The target was an Activator of Hsp90 ATPase homologue 1/2-like C-terminal domain-containing protein from Burkholderiaceae: MTLQTVRVSKVLPASRDEVFDAWLDPDGMCEWMLPGTVKQCDVMLEPRVGGRFHIFMKSAGADYVHTGEYLVMDRPSKLAFTWLSSRMDQQRTLVTIELFERGEQQCELVLTHERVPADHSARGLGVGWNQMLEKLREHFTRSHNDASARDDIATGNARK

The starting design was a 63-residue minibinder: SSSEEEEDAYTRRLFLEMIARRERREARARARGERVPNPPSREELLRQYRIFRREVRAMLRQQ

Predicted starting complex, target first:
């Protein structure tokens, strides 16, 4: 079996702290961990090194469970965990999230997914991660807009 | 008790906690006036559990 590495990145309109914490917020994750046709996501996690997570994804054609164990939690810059699912024939794969400051309220997320069976990496996995990271970007955009609207109302800036 | 009984108990507890969390999330969304999915049928819920149990047990047996 040939193993490959998949790498994706995205610049997010949030601090490293906010992005790091989003990967450990099970209710928030249900809003952005929705790749492809996944419509519902349930997340259980123990946010500590050695802790486990379980993610149930319901899609149009099938349901998936992703499981793993946290290996590194260096807040706010690095999170690493194993990633196991039937989609990868139960191969124990490794995901590393690295966060780089790119200015005020902006960071770059680099996701590296290693030990991926080569027959899965070229089309599906990278696309799925990119779709989830775009939803994460949208999540922070919505949160900022909601907070800004409330602030404008509170200060009287929301006239008309 | 056997290792298999412990795995089954853990898996059932974890799944029920997951469902309870889903229900709380949906209740909060409903309170905000948002539409939520219909609850799964009994058959659908059992199908979800079988998938969940299989994957969690595979993770627990990773050696």
């Amino acid at each position: 079996m040939t193993l490959q590495t998949v790498r994706v990145s995205k610049v997010l309109p949030a601090s490293r702290d906010e992005v790091f914490d989003a990967w450990l917020d099970p209710d928030g994750m249900c809003e952005w961990m929705l790749p492809g046709t996944v419509k519902q996501c349930d997340v259980m996690l123990e946010p500590r090194v050695g802790g486990r997570f379980h993610i149930f994804m319901k899609s149009a054609g099938a349901d998936y469970v992703h499981t793993g164990e946290y290996l590194v939690m260096d807040r706010p810059s690095k999170l690493a965990f194993t990633w196991l699912s039937s989609r990868m024939d139960q191969q124990r794969t490794l995901v590393t999230i690295e966060l780089f400051e790119r200015g005020e309220q902006q960071c770059e997320l680099v996701l590296t997914h290693e030990r991926v069976p080569a027959d899965h990496s070229a089309r599906g996995l990278g696309v799925g991660w990119n779709q989830m990271l775009e939803k994460l970007r949208e999540h922070f955009t919505r949160s900022h807009n909601d907070a800004s609207a409330r602030d404008d109302i509170a200060t009287g800036n929301a006239r008309k | 008790s056997s290792s298999e009984e412990e795995e089954d108990a853990y898996t059932r507890r974890l799944f029920l906690e997951m469902i309870a969390r889903r229900e709380r999330r949906e209740a909060r969304a409903r309170a905000r006036g948002e539409r939520v999915p219909n609850p799964p049928s009994r058959e659908e819920l059992l199908r979800q559990y079988r998938i969940f149990r299989r994957e969690v047990r595979a993770m627990l047996r990773q050696q």

The site lay mostly on the target's strands, where Met44, His54, Phe56, Val65 and Leu84 offered a packing surface. Around it were the target's acidic Asp27 and Asp42, basic Arg52 and Lys58, and polar loop residues Ser86 and Gln90. The binder faced this site with two helices.

All structures and binding effects described here were computed, not measured. Each step mutated the parent, meaning the best design up to that point, and mutations were carried forward only where stated.

## Step 1: P37G

Pro37, in the loop between the binder's helices, rested against target Gln40. P37G was predicted to be harmless but brought no gain. Glycine made no lasting contact, suggesting that the proline's packing contributed little.

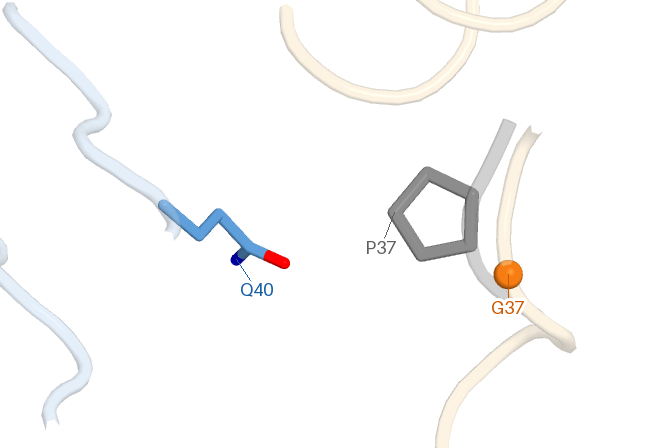
P37G beside target Gln40, with the old side chain in gray, the new residue in orange and target residues in blue. Only one of the repeated predictions is pictured each time, with dashes for its possible hydrogen bonds; the description keeps to bonds found in a majority of the models.

## Step 2: M18W, E44W

Met18 in helix 1 lay against target Asp42, Met44 and Phe56, while Glu44 in helix 2 formed a salt bridge with target Lys58. With tryptophan at both positions, the modelled interface deteriorated sharply. The binder could not be placed reliably, perhaps because of the added bulk, the lost charge pair or both.

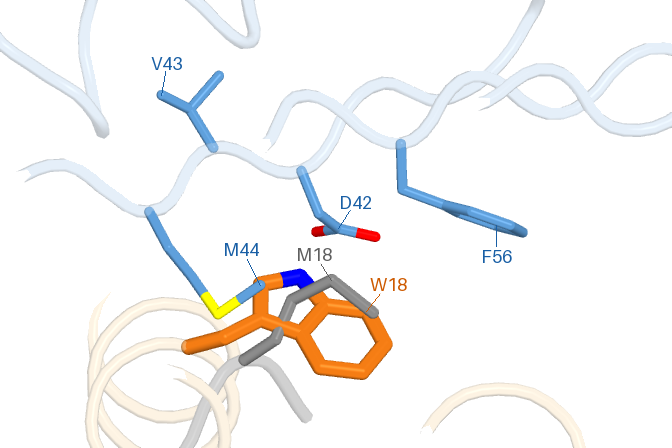
M18W with target Asp42, Val43, Met44 and Phe56.

## Step 3: E17S, E26D

In helix 1, Glu17 and Glu26 only grazed target Met44 and Gln40, respectively. Shortening both was predicted to diminish binding. Ser17 packed against target Met44 and Asp26 had no stable partner. These contacts did not explain the decline, although both new residues favor helices less than glutamate does.

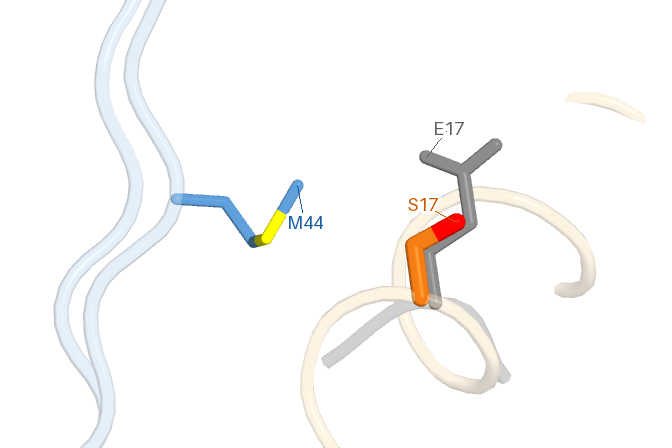
E17S beside target Met44.

## Step 4: E17D, F52L, L60A

Phe52 in helix 2 sat against target His54 and Val65, whereas binder Glu17 and Leu60 merely brushed target Met44 and Arg52. The three mutations were predicted to be very harmful, and no dependable binding mode emerged. Loss of the aromatic ring was a plausible cause, but it was not tested alone.

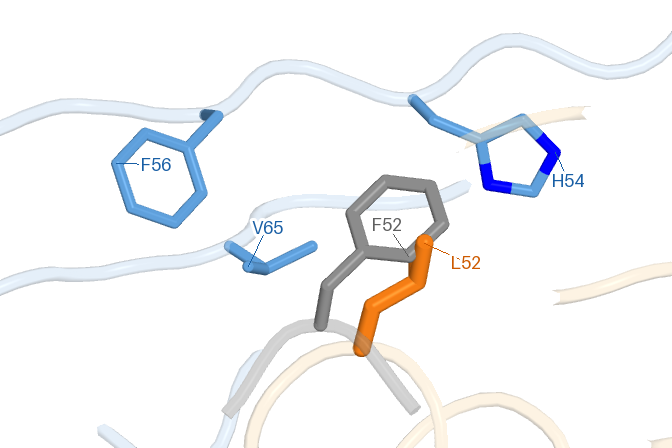
F52L laid onto the parent's pose, with target His54, Phe56 and Val65.

## Step 5: Y10F, E55D

Tyr10 in helix 1 lightly touched target Arg52 and His54. Glu55 in helix 2 packed against target Val65 and Ser86 and hydrogen-bonded to Ser86 and Gln90. Predicted binding fell steeply with Y10F and E55D, leaving the binder's position uncertain. Aspartate may have been too short for this packing, though the missing tyrosine hydroxyl could also have mattered.

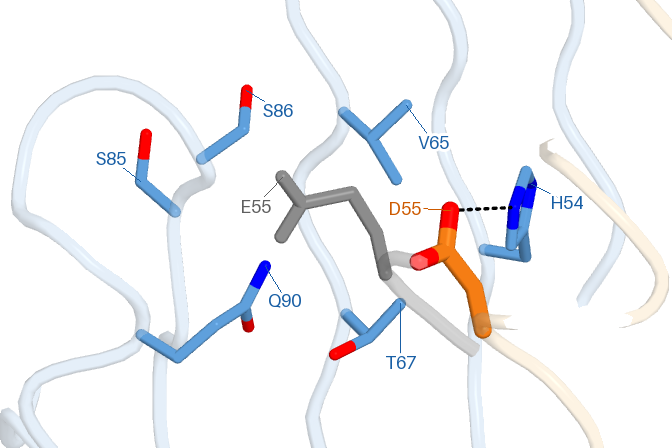
E55D with target Val65, Thr67, Ser86 and Gln90.

## Step 6: L60V

Leu60, late in helix 2, had only glancing contact with target Arg52. L60V was predicted to diminish binding greatly. Valine made no persistent contact, and binder Glu55 lost a hydrogen bond to target Ser86. These changes hardly accounted for so large an effect, and valine's lower helix propensity may have contributed.

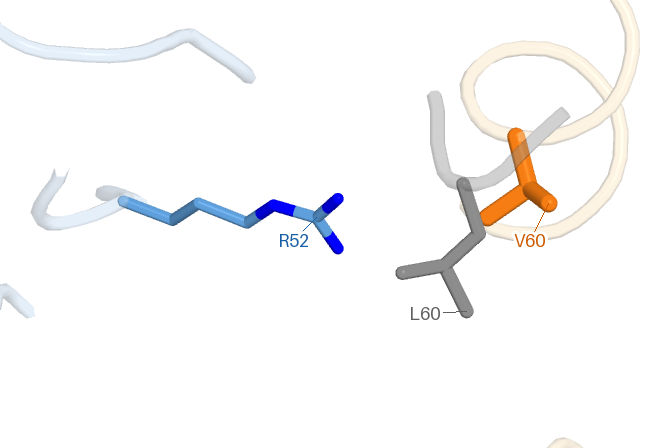
L60V near target Arg52.

## Step 7: M18L, L60F

Binder Met18 contacted target Asp42, Met44 and Phe56, and binder Leu60 skimmed target Arg52. The modelled interface deteriorated with M18L and L60F. Leu18 no longer reached target Phe56, Phe60 remained marginal, and binder Met59 replaced Val56 against target His54. Branched leucine may have fitted less well than flexible methionine, but neither mutation was isolated.

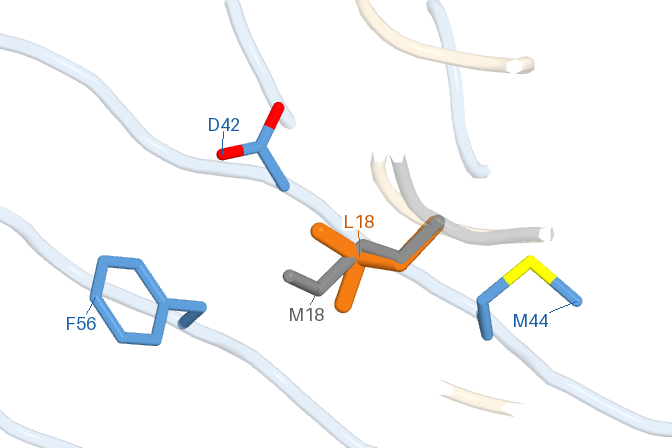
M18L with target Asp42, Met44 and Phe56.

## Step 8: R25E

Arg25 in helix 1 formed salt bridges with target Asp27 and Asp42, touched Cys30 and hydrogen-bonded to the Cys41 backbone. Reversing its charge was predicted to be severely harmful. No well-defined complex resulted, probably because glutamate faced two acidic residues and could not donate that hydrogen bond.

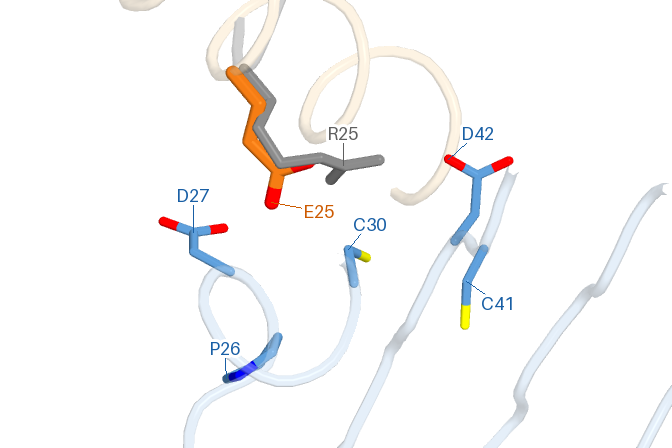
R25E with target Asp27, Cys30, Cys41 and Asp42.

## Step 9: M18F, F52Y, E55Q

These mutations spanned both helices, replacing Met18 over target Asp42, Met44 and Phe56, Phe52 over target His54 and Val65, and Glu55 beside target Val65, Ser86 and Gln90. The modelled interface deteriorated markedly. Without a trustworthy placement, the new contacts were unknown, though crowding by the larger side chains at 18 and 52 was possible.

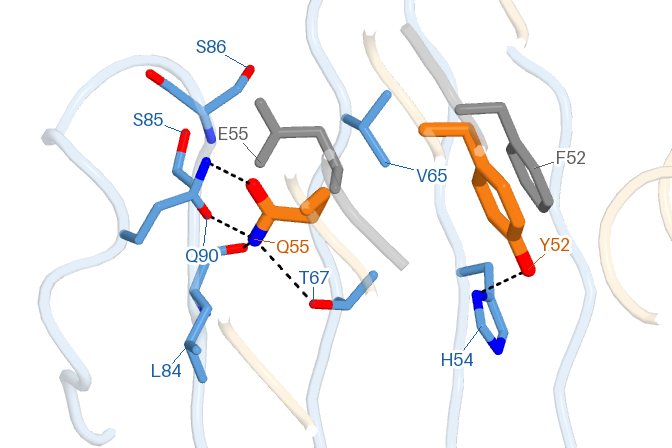
E55Q and F52Y with target His54, Val65, Ser86 and Gln90.

## Step 10: Q48E, Q63E

Gln48 in helix 2 leaned on target Phe56, and the binder's terminal Gln63 had no regular partner. Converting both to glutamate was predicted to boost binding, and this variant became the parent. Glu48 kept that packing and added a salt bridge to target Lys58, while Glu63 paired with target Arg52 despite the like charge of nearby target Glu69. Binder Phe52 also reached target Phe56. Matching the two basic residues probably underlay the gain, although the contributions were not separated.

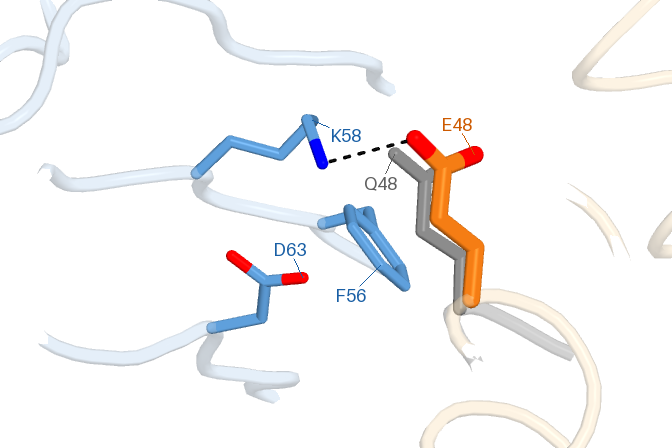
Q48E with target Phe56, Lys58 and Asp63.

## Step 11: E55V

Binder Glu55 lay against target Val65 while hydrogen-bonding to Ser86 and Gln90. With E55V the modelled interface improved, and the mutation was carried forward. Valine gave up those bonds but packed against target Val65, Leu84 and Ser86. Binder Ile51 and Ala58 also gained contact with target Val65 and Leu84, respectively. This partly hydrophobic patch apparently suited a compact, uncharged side chain better than a carboxylate, which is costly to remove from water.

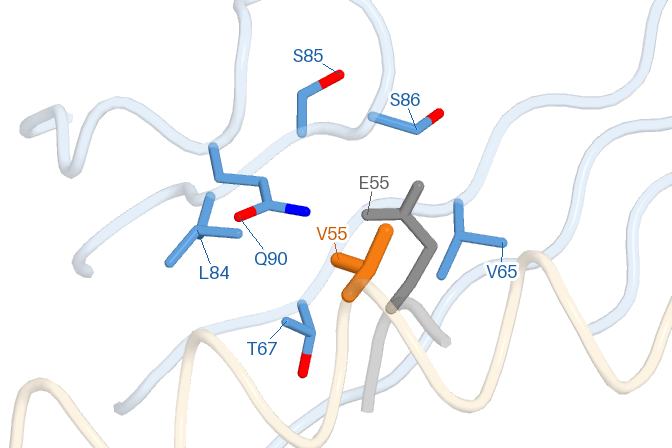
E55V with target Val65, Leu84, Ser86 and Gln90.

## Step 12: P37V, F52Q, L60N

Binder Phe52 now covered target Phe56 and Val65, while binder Pro37 and Leu60 scarcely reached target Gln40 and Arg52. Together, the mutations were predicted to be highly harmful, and the binder had no convincing orientation. Making two hydrophobic residues of helix 2 polar may have undermined its packing.

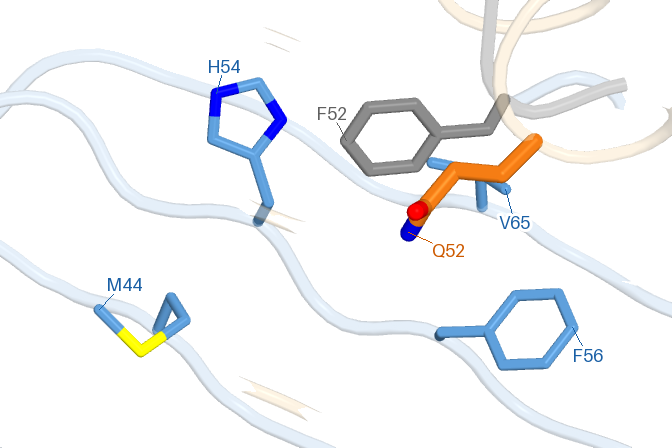
F52Q with target Met44, His54, Phe56 and Val65.

## Step 13: R54Y, V55T, Q62L

In helix 2, Arg54 grazed target Ser86 and Gln90, Val55 contacted target Val65, Leu84 and Ser86, and Gln62 hydrogen-bonded to the target's Gln90 backbone. Replacing all three left predicted binding about the same, and the parent was retained. Tyr54 packed against target Gln90, Thr55 hydrogen-bonded to it while still touching target Val65, and Leu62 engaged target Arg92. The new contacts may simply have balanced those lost.

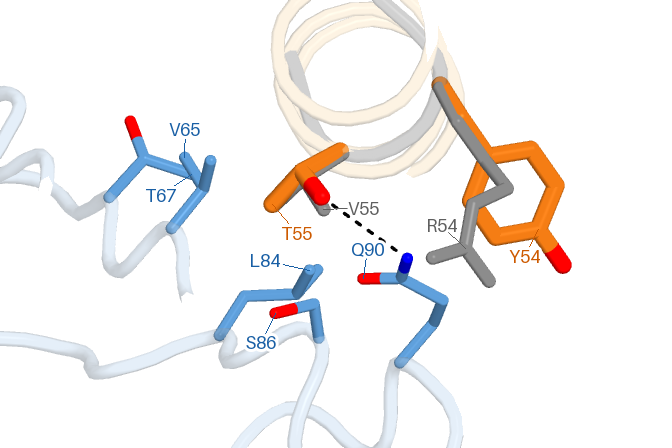
V55T and R54Y with target Val65, Leu84, Ser86 and Gln90.

## Step 14: Y10W, L14V, E17V

Along helix 1, Tyr10 hydrogen-bonded to target Arg52, Leu14 touched target Met44 and His54, and Glu17 rested on target Met44. The combined mutations were predicted to diminish binding. Trp10 lay against target Arg52 and His54, and both valines kept the existing partners, but binder Met18 shifted from target Phe56 toward His54 and Ile55. The helix may have been seated less favorably, although no single mutation could be blamed.

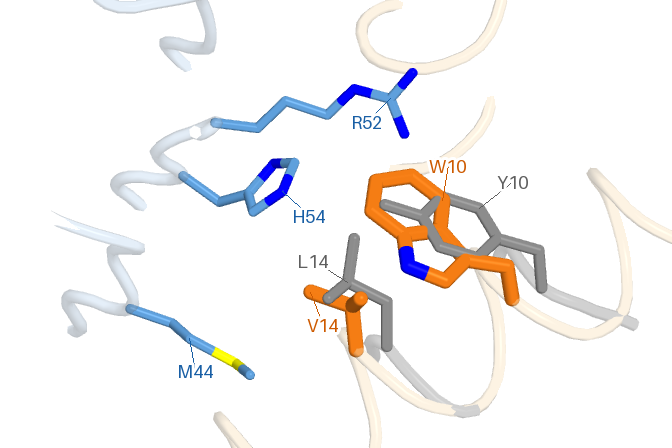
L14V and Y10W with target Met44, Arg52 and His54.

## Step 15: S3R, L14V, R21K

In helix 1, Ser3 had no consistent contact, Leu14 met target Met44 and His54, and Arg21 lay on target Met44. This set was predicted to be helpful and gave the next parent. Lys21 formed a salt bridge with target Asp27 and a hydrogen bond to the Val43 backbone. Val14 kept leucine's partners, and Arg3 stayed unengaged. Binder Tyr10 moved its hydrogen bond from target Arg52 to His54, while binder Arg28 lost its bridge to target Asp27. Lysine's polar contacts offered a plausible but unproven explanation.

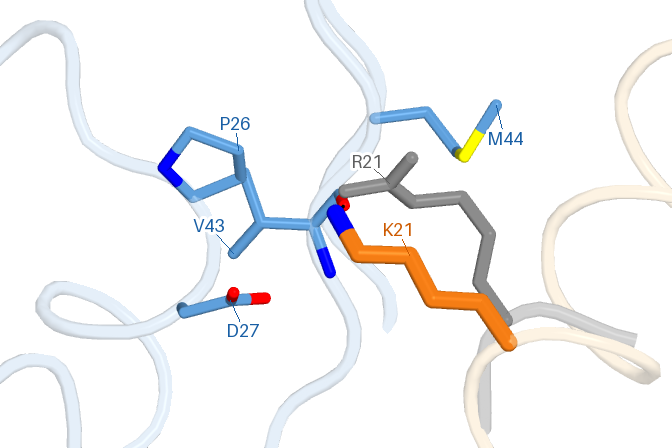
R21K with target Pro26, Asp27, Val43 and Met44.

## Step 16: E17A, N38P

Binder Glu17 touched target Met44, while Asn38 in the binder's loop had no fixed partner. E17A with N38P was predicted to be harmless, and the parent stayed unchanged. Ala17 only brushed target Met44, and binder Val55 regained contact with target Leu84. A long side chain at 17 therefore seemed dispensable.

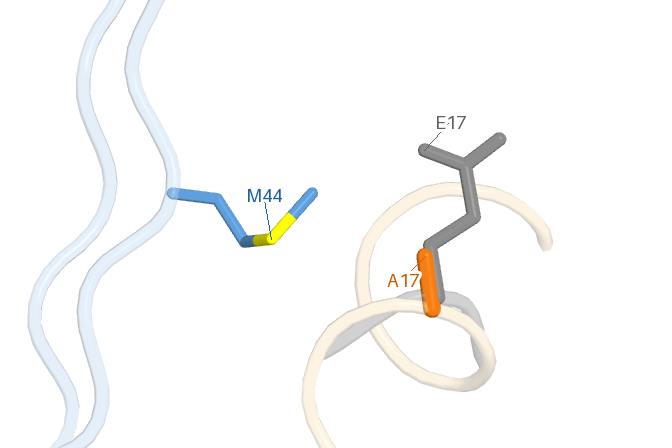
E17A beside target Met44.

## Step 17: Y10F, K21R, E63Q

Binder Tyr10 lay on target Arg52 and His54, hydrogen-bonding to the latter. Lys21 bonded to target Asp27 and the Val43 backbone, and Glu63 paired with target Arg52. When all three were mutated, the modelled interface deteriorated. Phe10 retained only packing against target His54. Arg21 kept the salt bridge without the backbone bond, and Gln63 exchanged its salt bridge for a hydrogen bond to target Glu69. Any of these polar losses could have contributed.

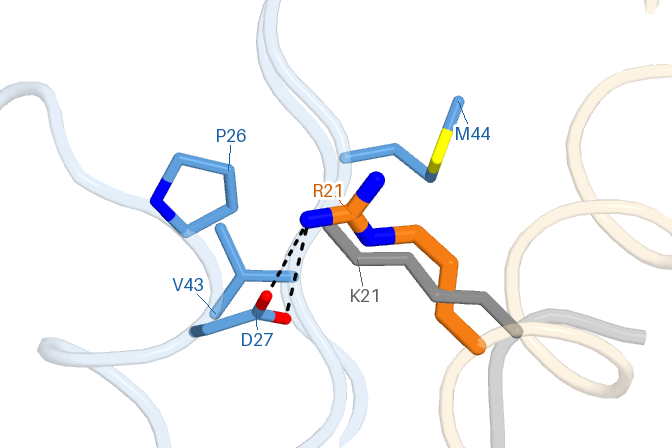
K21R with target Pro26, Asp27, Val43 and Met44.

## Step 18: F52Y

Binder Phe52 nestled among target His54, Phe56 and Val65. Adding a hydroxyl was predicted to be harmful. Tyr52 kept these partners and hydrogen-bonded to target His54, but binder Val56 lost contact with that histidine, and binder Gln62 lost its bond to target Gln90. Accommodating the hydroxyl seemingly cost more than its new bond returned.

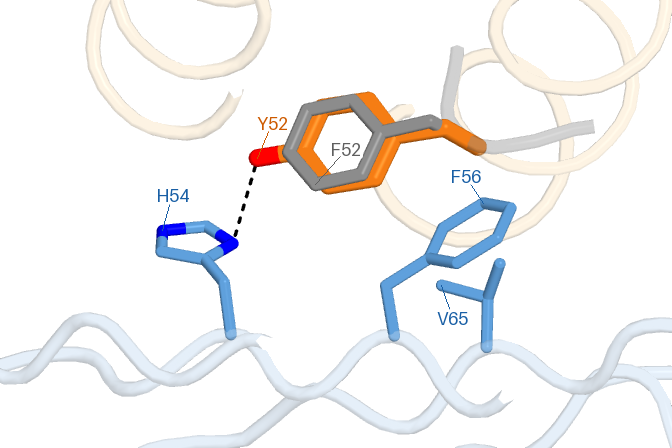
F52Y with target His54, Phe56 and Val65.

## Step 19: Y10E, F52V

Two binder rings were replaced: Tyr10, against target Arg52 and His54, and Phe52, against target His54, Phe56 and Val65. The pair was predicted to diminish binding substantially. Glu10 formed a salt bridge with target Arg52, but Val52 hardly reached target Phe56 and Val65. The added charge pair probably could not offset the lost aromatic packing.

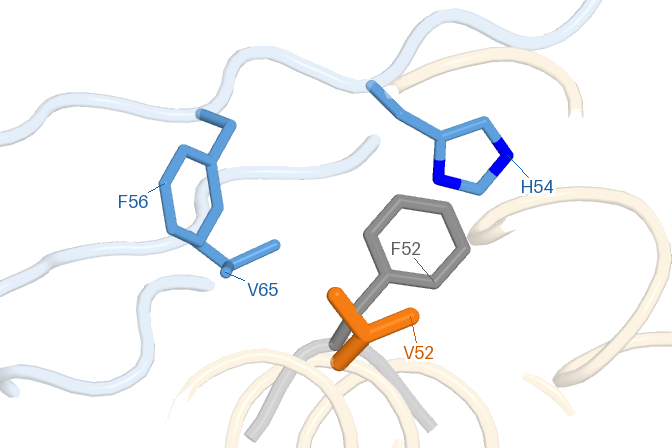
F52V with target His54, Phe56 and Val65.

## The final design and the target's preferences

The best design came from step 15. It carried S3R, L14V, R21K, Q48E, E55V and Q63E, and its modelled interface was far better than the starting one: SSREEEEDAYTRRVFLEMIAKRERREARARARGERVPNPPSREELLREYRIFRRVVRAMLRQE

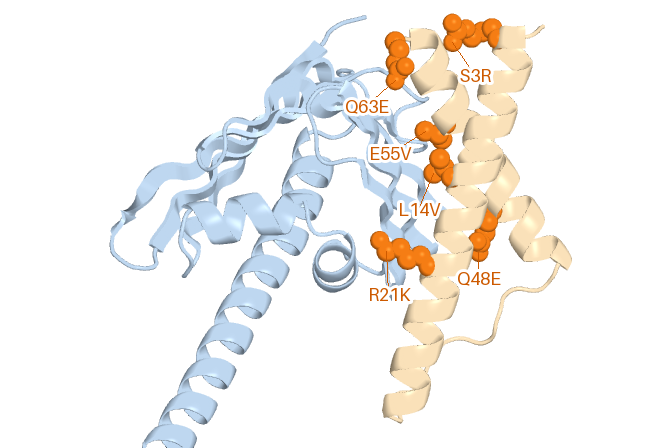
The final complex, with the target in pale blue, the binder in pale orange and side chains that differ from the start as orange spheres.

On helix 1, the predictions favored basic residues facing target Asp27 and Asp42. Arg25 had the most direct support, and Lys21 and Arg22 added salt bridges. Binder Val14 and Met18 covered target Met44 and His54, while Tyr10 supplied both a ring and a hydrogen bond. Every variant that replaced Tyr10 or Met18 fared worse, though each carried other mutations.

On helix 2, the predictions favored phenylalanine at 52, over target His54, Phe56 and Val65, and a compact, uncharged residue such as valine at 55. Leucine was preferred at 60 despite its modest contact, and Met59 packed broadly but was never varied. Glutamates at 48 and at terminal position 63 were favored as a pair opposite target Lys58 and Arg52.

The predictions argued against an acid at binder position 25, tyrosine at 52 and valine at 60. Less certainly, they disfavored aromatic bulk at 18 and smaller residues at 52. An added hydrogen bond or salt bridge did not ensure better predicted binding, particularly when central packing was lost.